Side-chain edits to a nanobody against a Mucilaginibacter DUF1684 protein

The target, a DUF1684 domain-containing protein from Mucilaginibacter: MPVFSGTGQQYVRYATLSFTLKGKPMQLSLYKSVSLSKLPQYSDYLFLPFADETNGVSTYAGGRYIDLSTGDLKGNTLVIDFNKAYNPYCAFGGGYSCPKPPDENKLQVAIEAGEKTFAGKNGH

The starting nanobody (VHH): QVQLVETGGGLVQPGGSLRLSCTASGFPISGALMTWYRQAPGKQRELVAVIMGSDSYKNYTDSVRGRFTISRDNTKNMVYLQMNSLKPEDTAVYYCNVALDDSWGQGTQVTVSS

Predicted structure:
Amino acid sequence: MPVFSGTGQQYVRYATLSFTLKGKPMQLSLYKSVSLSKLPQYSDYLFLPFADETNGVSTYAGGRYIDLSTGDLKGNTLVIDFNKAYNPYCAFGGGYSCPKPPDENKLQVAIEAGEKTFAGKNGH
Amino acid sequence: QVQLVETGGGLVQPGGSLRLSCTASGFPISGALMTWYRQAPGKQRELVAVIMGSDSYKNYTDSVRGRFTISRDNTKNMVYLQMNSLKPEDTAVYYCNVALDDSWGQGTQVTVSS
């Protein structure tokens, strides 16, 4: 099983999504958390960590997450809405370890949708 | 260290509603999974509702599904639990939690009684 968390948390690949974006074939793998899947309230949770060419420019350098569930699958298809991409908790500090995207989920395009990390100078 | 303060509990009649609030301070909760737990007298603490780092994934224990709604407001650093159609078995101290941390606040008492 791949381990990509600094805390020893383990993730298991659940499925790999194939799609075309900007004329390029792409893949993203979805994961289940070993520890969260033991809890009934997370049993259908699917984790989508990804990176793209915006990271470190207009988005958080460590990549971003999308939360999905097994119920989002319609037959053998699933819609990815990149507007739902959000920054990992570690992007704000807080002392928690955050999984970084695996190499297979590093996209070679810019994904402009979703949460940005450059907030500019705080007005304070 | 994130500090969490639960408010909004009280005494309510069966069928009533309450909205619990969880105010976080110390660090932003944006991107963190957040949970509500409850503990009734003589029982173990149980998970009630979960929301992942965005509001795109929420889930509930079966006994509250359809009656309770978890939500978050990252700009206010807050998480909420809207509780509708309350029943006597919902009586408990309610706690919020960040990132499944083992640190707990004082909680807020909810009492559902005639």

In the starting model, the binder's CDR2 lies against target Gln41, Tyr42, Asp44, Tyr45, Asp67, Ser69 and Tyr86, a surface mixing aromatic rings with acidic and other polar groups. CDR1 and CDR3 meet a target loop bearing Tyr89, Phe92 and Tyr96. All structures and binding effects here are computed predictions, not experimental findings.

Numbering is sequential along each chain, with no antibody scheme, and residues are the binder's unless marked as the target's. Each step is compared with the parent sequence, the best design so far, and its edits are kept only if it ranks higher.

What does p.Ile29Tyr + p.Leu33Met + p.Val50His do? It gives a predicted loss. In CDR2, His50 adds a hydrogen bond to target Tyr42 but gives up valine's contact with target Gln41. In CDR1, Tyr29 only grazes the target, as isoleucine does, and Met33 finds no lasting partner. Packing lost at Leu47, Met52 and Val98 may outweigh the new bond.

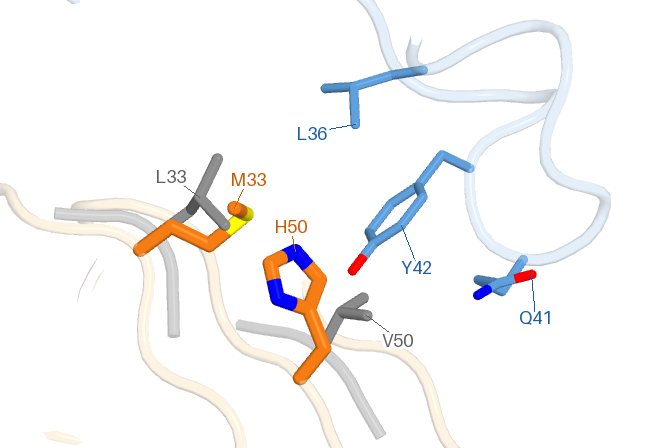
Edits p.Val50His + p.Leu33Met near target Leu36, Gln41 and Tyr42, with old side chains gray, new ones orange and target residues blue. Each close-up shows one of several predicted models, with close polar atoms joined by dashes; the text counts only contacts that most of the models share.

How does p.Phe27Tyr + p.Pro28Trp + p.Ser56Glu fare? It ranks lower. In CDR1, Trp28 keeps proline's contact with target Phe92, while Tyr27 holds target Gly94 but loses target Gly93. Glu56 in CDR2 turns a faint contact with target Lys84 into a salt bridge, which evidently cannot make up for the other changes.

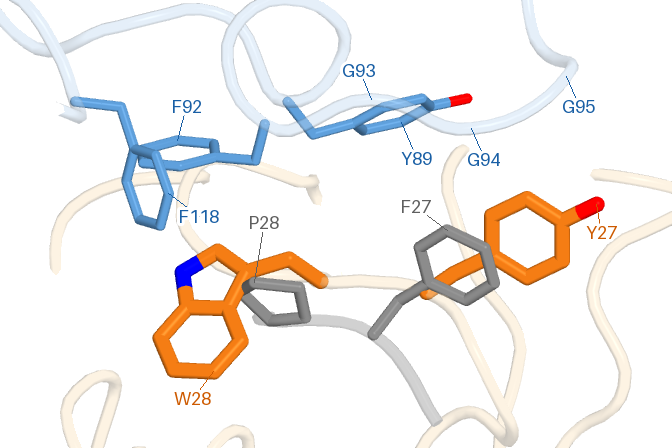
Edits p.Phe27Tyr + p.Pro28Trp beside target Phe92, Gly93 and Gly94.

What follows from p.Ser30Asn + p.Met52Ile + p.Asp101Phe? The predicted loss is large, and the binder cannot be placed reliably. In the parent sequence, Ser30 meets target Phe92, Met52 lies against target Tyr42, Tyr45 and Asp67, and Asp101 hydrogen-bonds to target Tyr96. With all three CDRs altered, no single edit can be blamed.

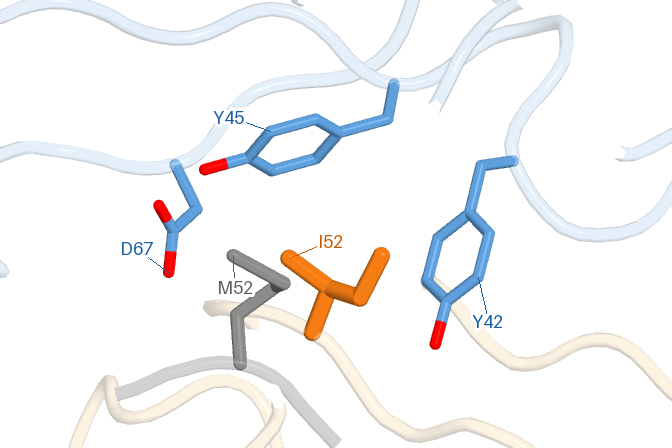
Edit p.Met52Ile among target Tyr42, Tyr45 and Asp67.

What is the effect of p.Leu33Ile? It is expected to reduce affinity. Leucine at this CDR1 position only brushes target Leu36 and Tyr42, and isoleucine brushes just the latter. Elsewhere, Tyr57 gains contact with target Tyr42 and Val98 leaves target Tyr89. These small differences do not clearly explain the result.

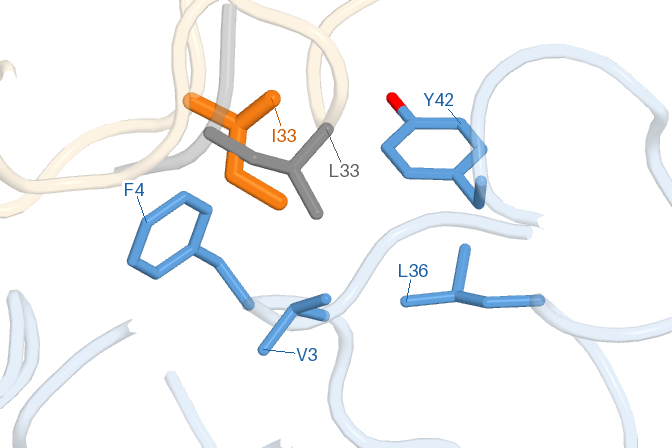
Edit p.Leu33Ile near target Leu36 and Tyr42.

Where does p.Ala32Ile rank? It ranks far lower. Both side chains rest against target Tyr89 from CDR1, but contacts farther away rearrange: Leu47 and Val50 leave target Gln41, and Met52 trades target Tyr42 for target Leu36. Isoleucine branches close to the backbone, which may disturb how the binder sits.

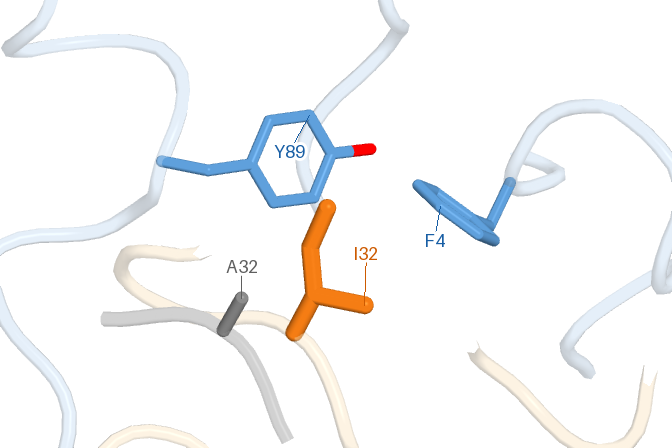
Edit p.Ala32Ile with target Phe4 and Tyr89.

What happens with p.Ala32Phe + p.Leu33Lys + p.Tyr57Lys? A large predicted loss follows, with no dependable model of the complex. Tyr57 in CDR2 normally lies against target Asp44, Tyr45 and Ser69 and hydrogen-bonds to target Asp44 and the backbone of target Gln41. Removing its ring is a plausible cause, though the added bulk and charge in CDR1 may also matter.

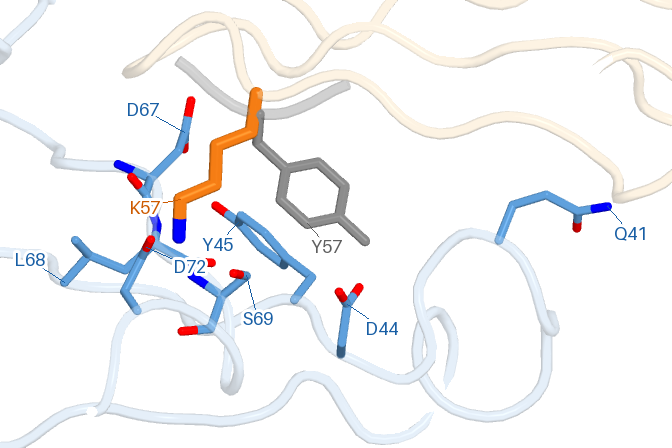
Edit p.Tyr57Lys, overlaid on the parent sequence's pose, near target Asp44, Tyr45 and Ser69.

What does p.Met52Ala do? It gives a predicted gain and enters the parent sequence. Alanine keeps methionine's contacts with target Tyr45 and Asp67 while giving up target Tyr42. Framework Leu47 now reaches target Leu39 and makes a backbone hydrogen bond to target Tyr42, and Val2 meets target Tyr96, although contacts with target Gln41 are lost. A smaller side chain in CDR2 probably lets the surrounding surfaces fit together better.

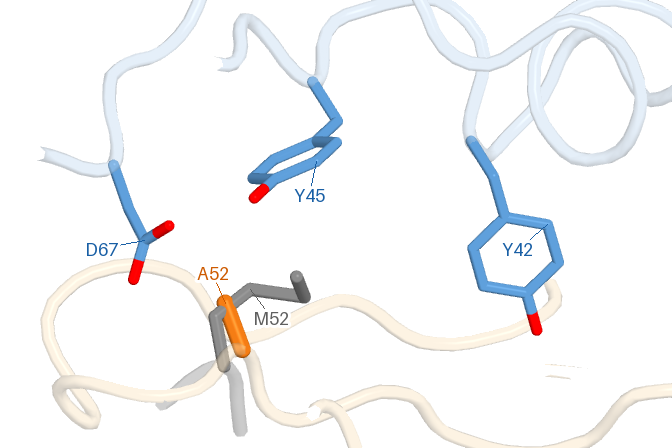
Edit p.Met52Ala among target Tyr42, Tyr45 and Asp67.

How does p.Leu33Ile fare alongside Ala52? It ranks far lower. Leu33 now rests against target Tyr45, whereas isoleucine meets target Tyr42 instead. Leu47 loses its new contacts and returns to target Gln41. The edit seems to undo the fit that Ala52 allows, which would explain why it costs more in this background.

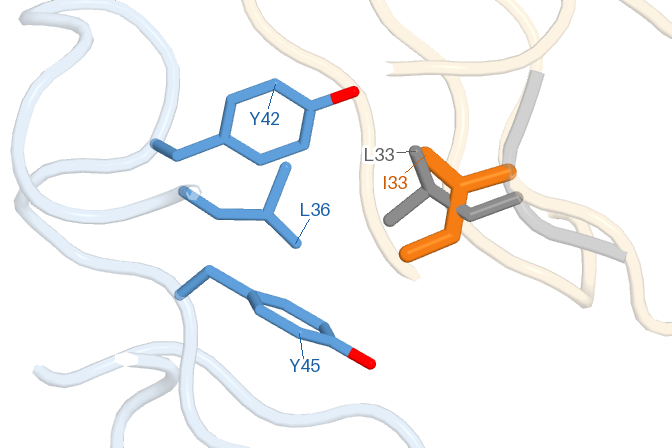
Edit p.Leu33Ile beside target Leu36, Tyr42 and Tyr45.

What comes of p.Ala32Gln? The ranking is essentially unchanged, so Ala32 stays. Glutamine touches target Tyr89 as alanine does, and other contacts hold. Size alone therefore cannot explain the isoleucine result, and a flexible side chain with no branch near the backbone may be easier to accommodate.

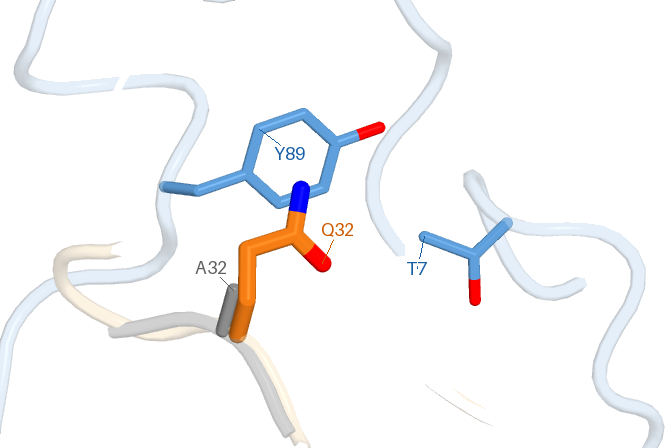
Edit p.Ala32Gln with target Thr7 and Tyr89.

How does p.Ser30Gly + p.Ser54Tyr + p.Leu100Asn compare? It is expected to reduce affinity sharply. Tyr54 in CDR2 stays against target Tyr86 and bonds to target Glu115, but forfeits serine's hydrogen bonds to target Asp67. In CDR3, Asn100 swaps leucine's nonpolar contact with target Leu36 for a hydrogen bond to target Ser35. Gly30 only skims target Phe92 and its neighbors. The new bonds appear to be poor compensation.

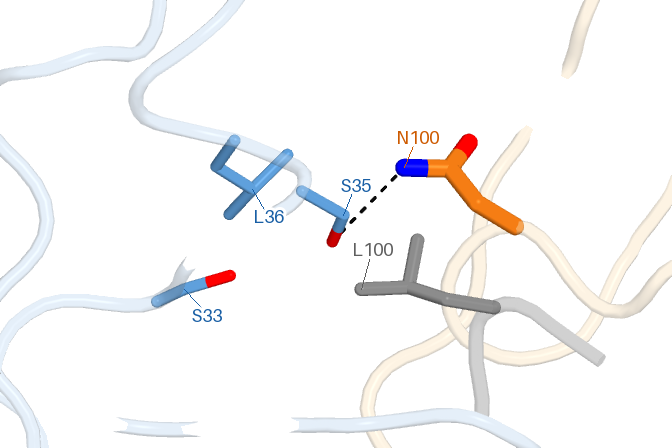
Edit p.Leu100Asn near target Ser33, Ser35 and Leu36.

What about p.Ser30Leu + p.Gly53Asn + p.Tyr57Asp? This step ranks far lower and yields no trustworthy placement. In the parent sequence, Ser30 touches target Phe92 and the Gly53 backbone bonds to target Asp67. Asp57 would replace a well-packed ring with negative charge near target Asp44, so repulsion is one possible contributor.

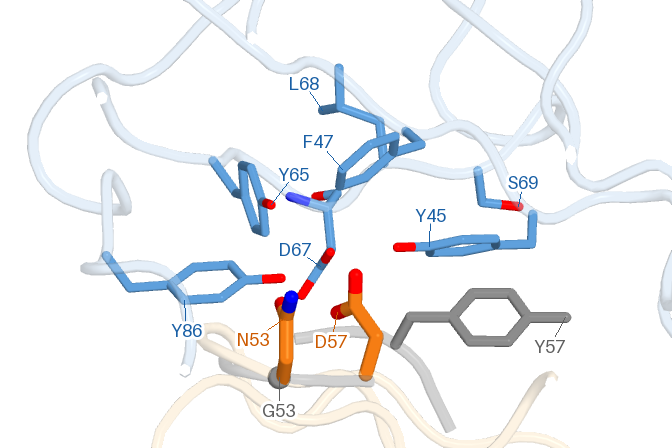
Edits p.Tyr57Asp + p.Gly53Asn, overlaid on the parent sequence's pose, near target Tyr45, Asp67 and Tyr86.

What is the effect of p.Ala52Glu? The result is a large predicted loss, with the binding position left uncertain. Ala52 sits directly against target Tyr45 and Asp67. Glutamate would probably crowd that spot while bringing one carboxylate up against another.

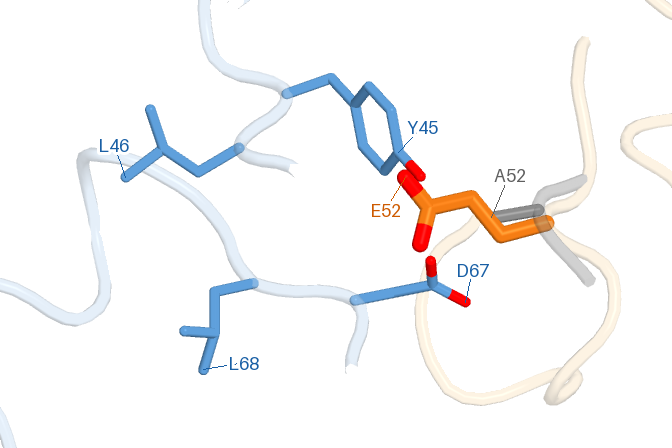
Edit p.Ala52Glu, overlaid on the parent sequence's pose, beside target Tyr45 and Asp67.

Where does p.Asp101Gly rank? It falls far below the parent sequence. Asp101 in CDR3 both touches and hydrogen-bonds to target Tyr96, while glycine keeps no stable contact. The binder shifts, with Leu47 moving from target Leu39 and Tyr42 to target Gln41. This suggests that the aspartate helps orient the whole interface.

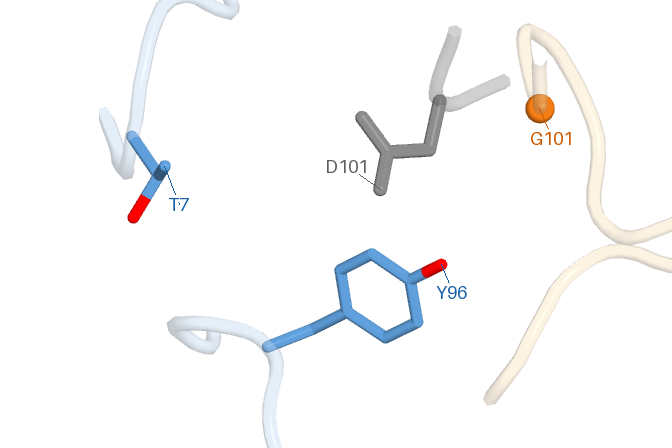
Edit p.Asp101Gly with target Thr7 and Tyr96.

What does p.Asp101Gln do at the same position? It too is expected to reduce affinity greatly. Glutamine can form hydrogen bonds, yet it fails to hold target Tyr96, and Val2 also loses that ring as the binder shifts. Polarity alone seems insufficient, so aspartate's charge, its shorter reach or both may be needed.

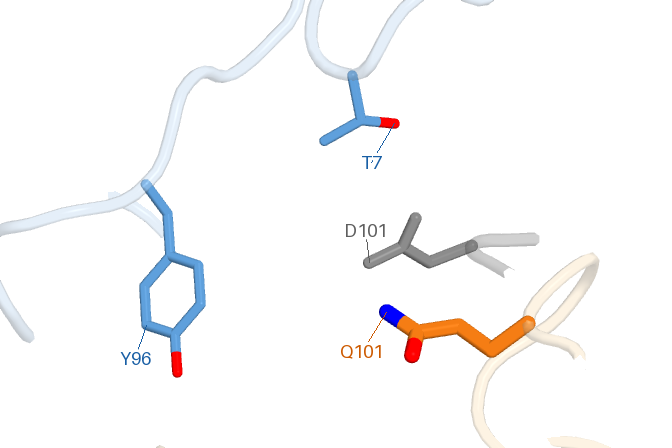
Edit p.Asp101Gln with target Thr7 and Tyr96.

How does p.Tyr57Arg fare? The predicted loss is large, and no reliable arrangement of the complex emerges. Arginine could in principle pair with target Asp44, but tyrosine both bonds to that residue and lies against target Tyr45 and Ser69. This single edit suggests that opposite charge cannot substitute for aromatic packing here.

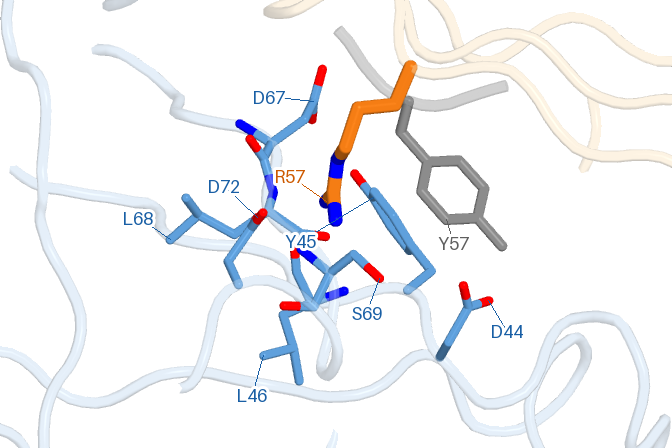
Edit p.Tyr57Arg, overlaid on the parent sequence's pose, near target Asp44, Tyr45 and Ser69.

What follows from p.Ser30Gly + p.Ser56Tyr + p.Asn59Ile? It ranks far lower, and its contacts cannot be modelled with confidence. Asn59 in CDR2 hydrogen-bonds to target Asp44 and the backbone of target Gln41, which an isoleucine side chain cannot do. Removing the Ser30 side chain by target Phe92, or enlarging the lightly engaged Ser56, may contribute as well.

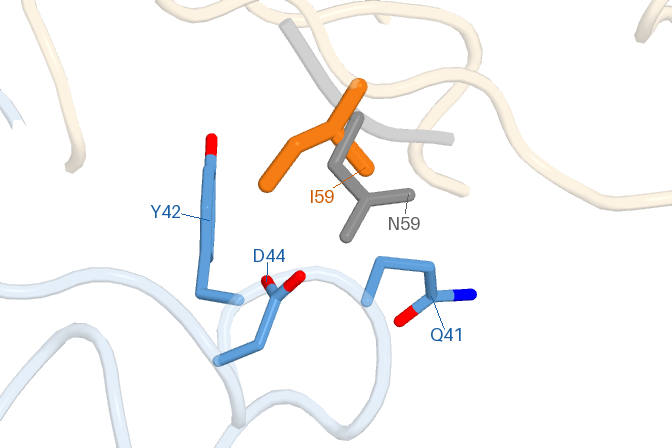
Edit p.Asn59Ile beside target Gln41, Tyr42 and Asp44.

What happens with p.Pro28Thr + p.Ala32Gln + p.Tyr57Trp? It is expected to enhance affinity, and all three edits join the parent sequence. Trp57 keeps tyrosine's packing partners and a hydrogen bond to target Asp44, and its larger ring also reaches target Tyr42. Thr28 and Gln32 give up target Phe92 and Tyr89, respectively, as packing partners and touch the loop only lightly.

The binder shifts, and Ser30 leaves target Phe92 to hydrogen-bond with the backbone of target Asn87 and Pro88. Val2 gains target Gly94, while Leu47 loses target Leu39 and Gly53 its bond to target Asp67. The predicted gain could come from the broader ring, the resettled CDR1 or both. Only p.Ala32Gln has a step to itself, and there it makes little difference.

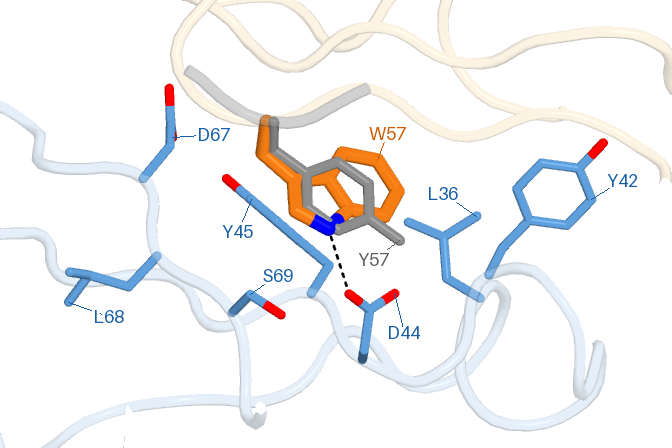
Edit p.Tyr57Trp among target Tyr42, Asp44, Tyr45 and Ser69.

What comes of p.Ser56Phe? It ranks about level with the parent sequence and is not kept. Serine lies at the fringe of target Asp67 and Lys84, and phenylalanine settles against that lysine. The added contact may be too peripheral to matter.

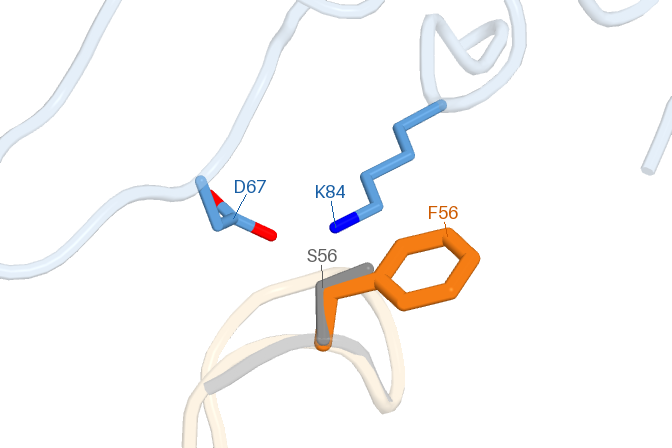
Edit p.Ser56Phe near target Asp67 and Lys84.

How does p.Thr28Pro + p.Ser30Ala + p.Ala52Met compare? It brings a large predicted loss. The binder shifts, Pro28 and Ala30 lie against target Phe92, and serine's bonds to the target backbone disappear. Met52 reaches target Tyr42 again, while Leu33 loses target Tyr45 and Phe27 loses target Tyr96. Both the missing hydroxyl and the restored bulk at position 52 are plausible causes, but this step does not separate the edits.

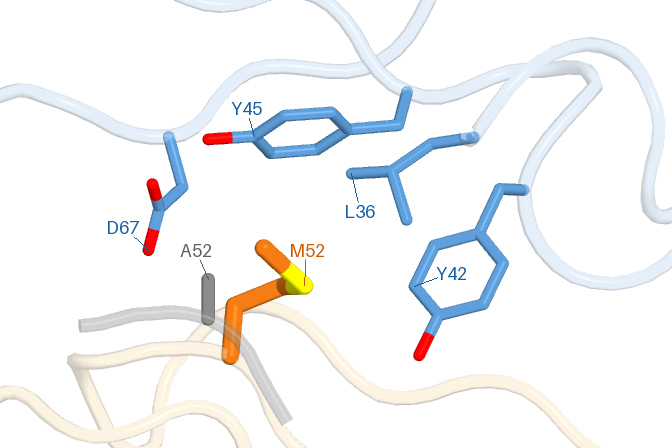
Edit p.Ala52Met among target Leu36, Tyr42, Tyr45 and Asp67.

The best design overall carries p.Pro28Thr + p.Ala32Gln + p.Met52Ala + p.Tyr57Trp. It ranks far higher than the starting nanobody, and its interface is predicted with confidence.

Its sequence: QVQLVETGGGLVQPGGSLRLSCTASGFTISGQLMTWYRQAPGKQRELVAVIAGSDSWKNYTDSVRGRFTISRDNTKNMVYLQMNSLKPEDTAVYYCNVALDDSWGQGTQVTVSS

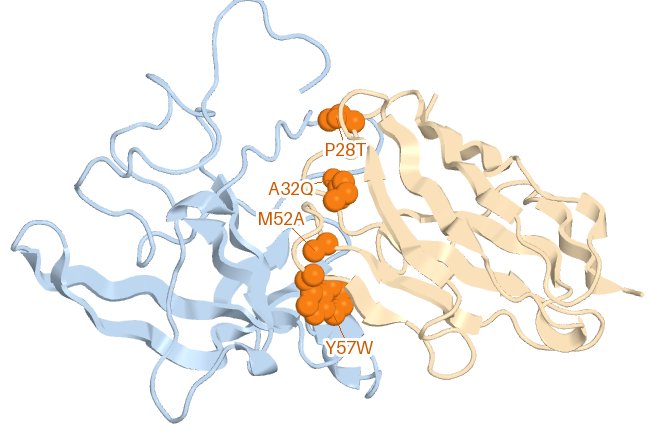
The whole final complex, with the target pale blue, the binder pale orange and side chains that differ from the start as orange spheres.

Against this target, the predictions favor a CDR2 with a small residue at position 52, facing target Tyr45 and Asp67, and an aromatic hydrogen-bond donor at position 57, facing target Asp44 and Tyr45. The best design also keeps Ser54 bonded to target Asp67 and Tyr86, Asn59 to target Gln41 and Asp44, and Ser30 to the target loop's backbone, although these positions are edited only in combinations. Framework Leu47, Val48, Thr61 and Asp62 add support around target Gln41 and Tyr42.

The predictions also favor leucine at position 33 against target Tyr45, and aspartate at position 101 to hold target Tyr96, with Val2, Phe27 and Val98 gathered around that ring. Position 32 tolerates glutamine and position 56 phenylalanine, neither with a clear predicted gain alone. The choices to avoid are isoleucine at 32 or 33, methionine or glutamate at 52, a charged replacement for the ring at 57, and glycine or glutamine at 101.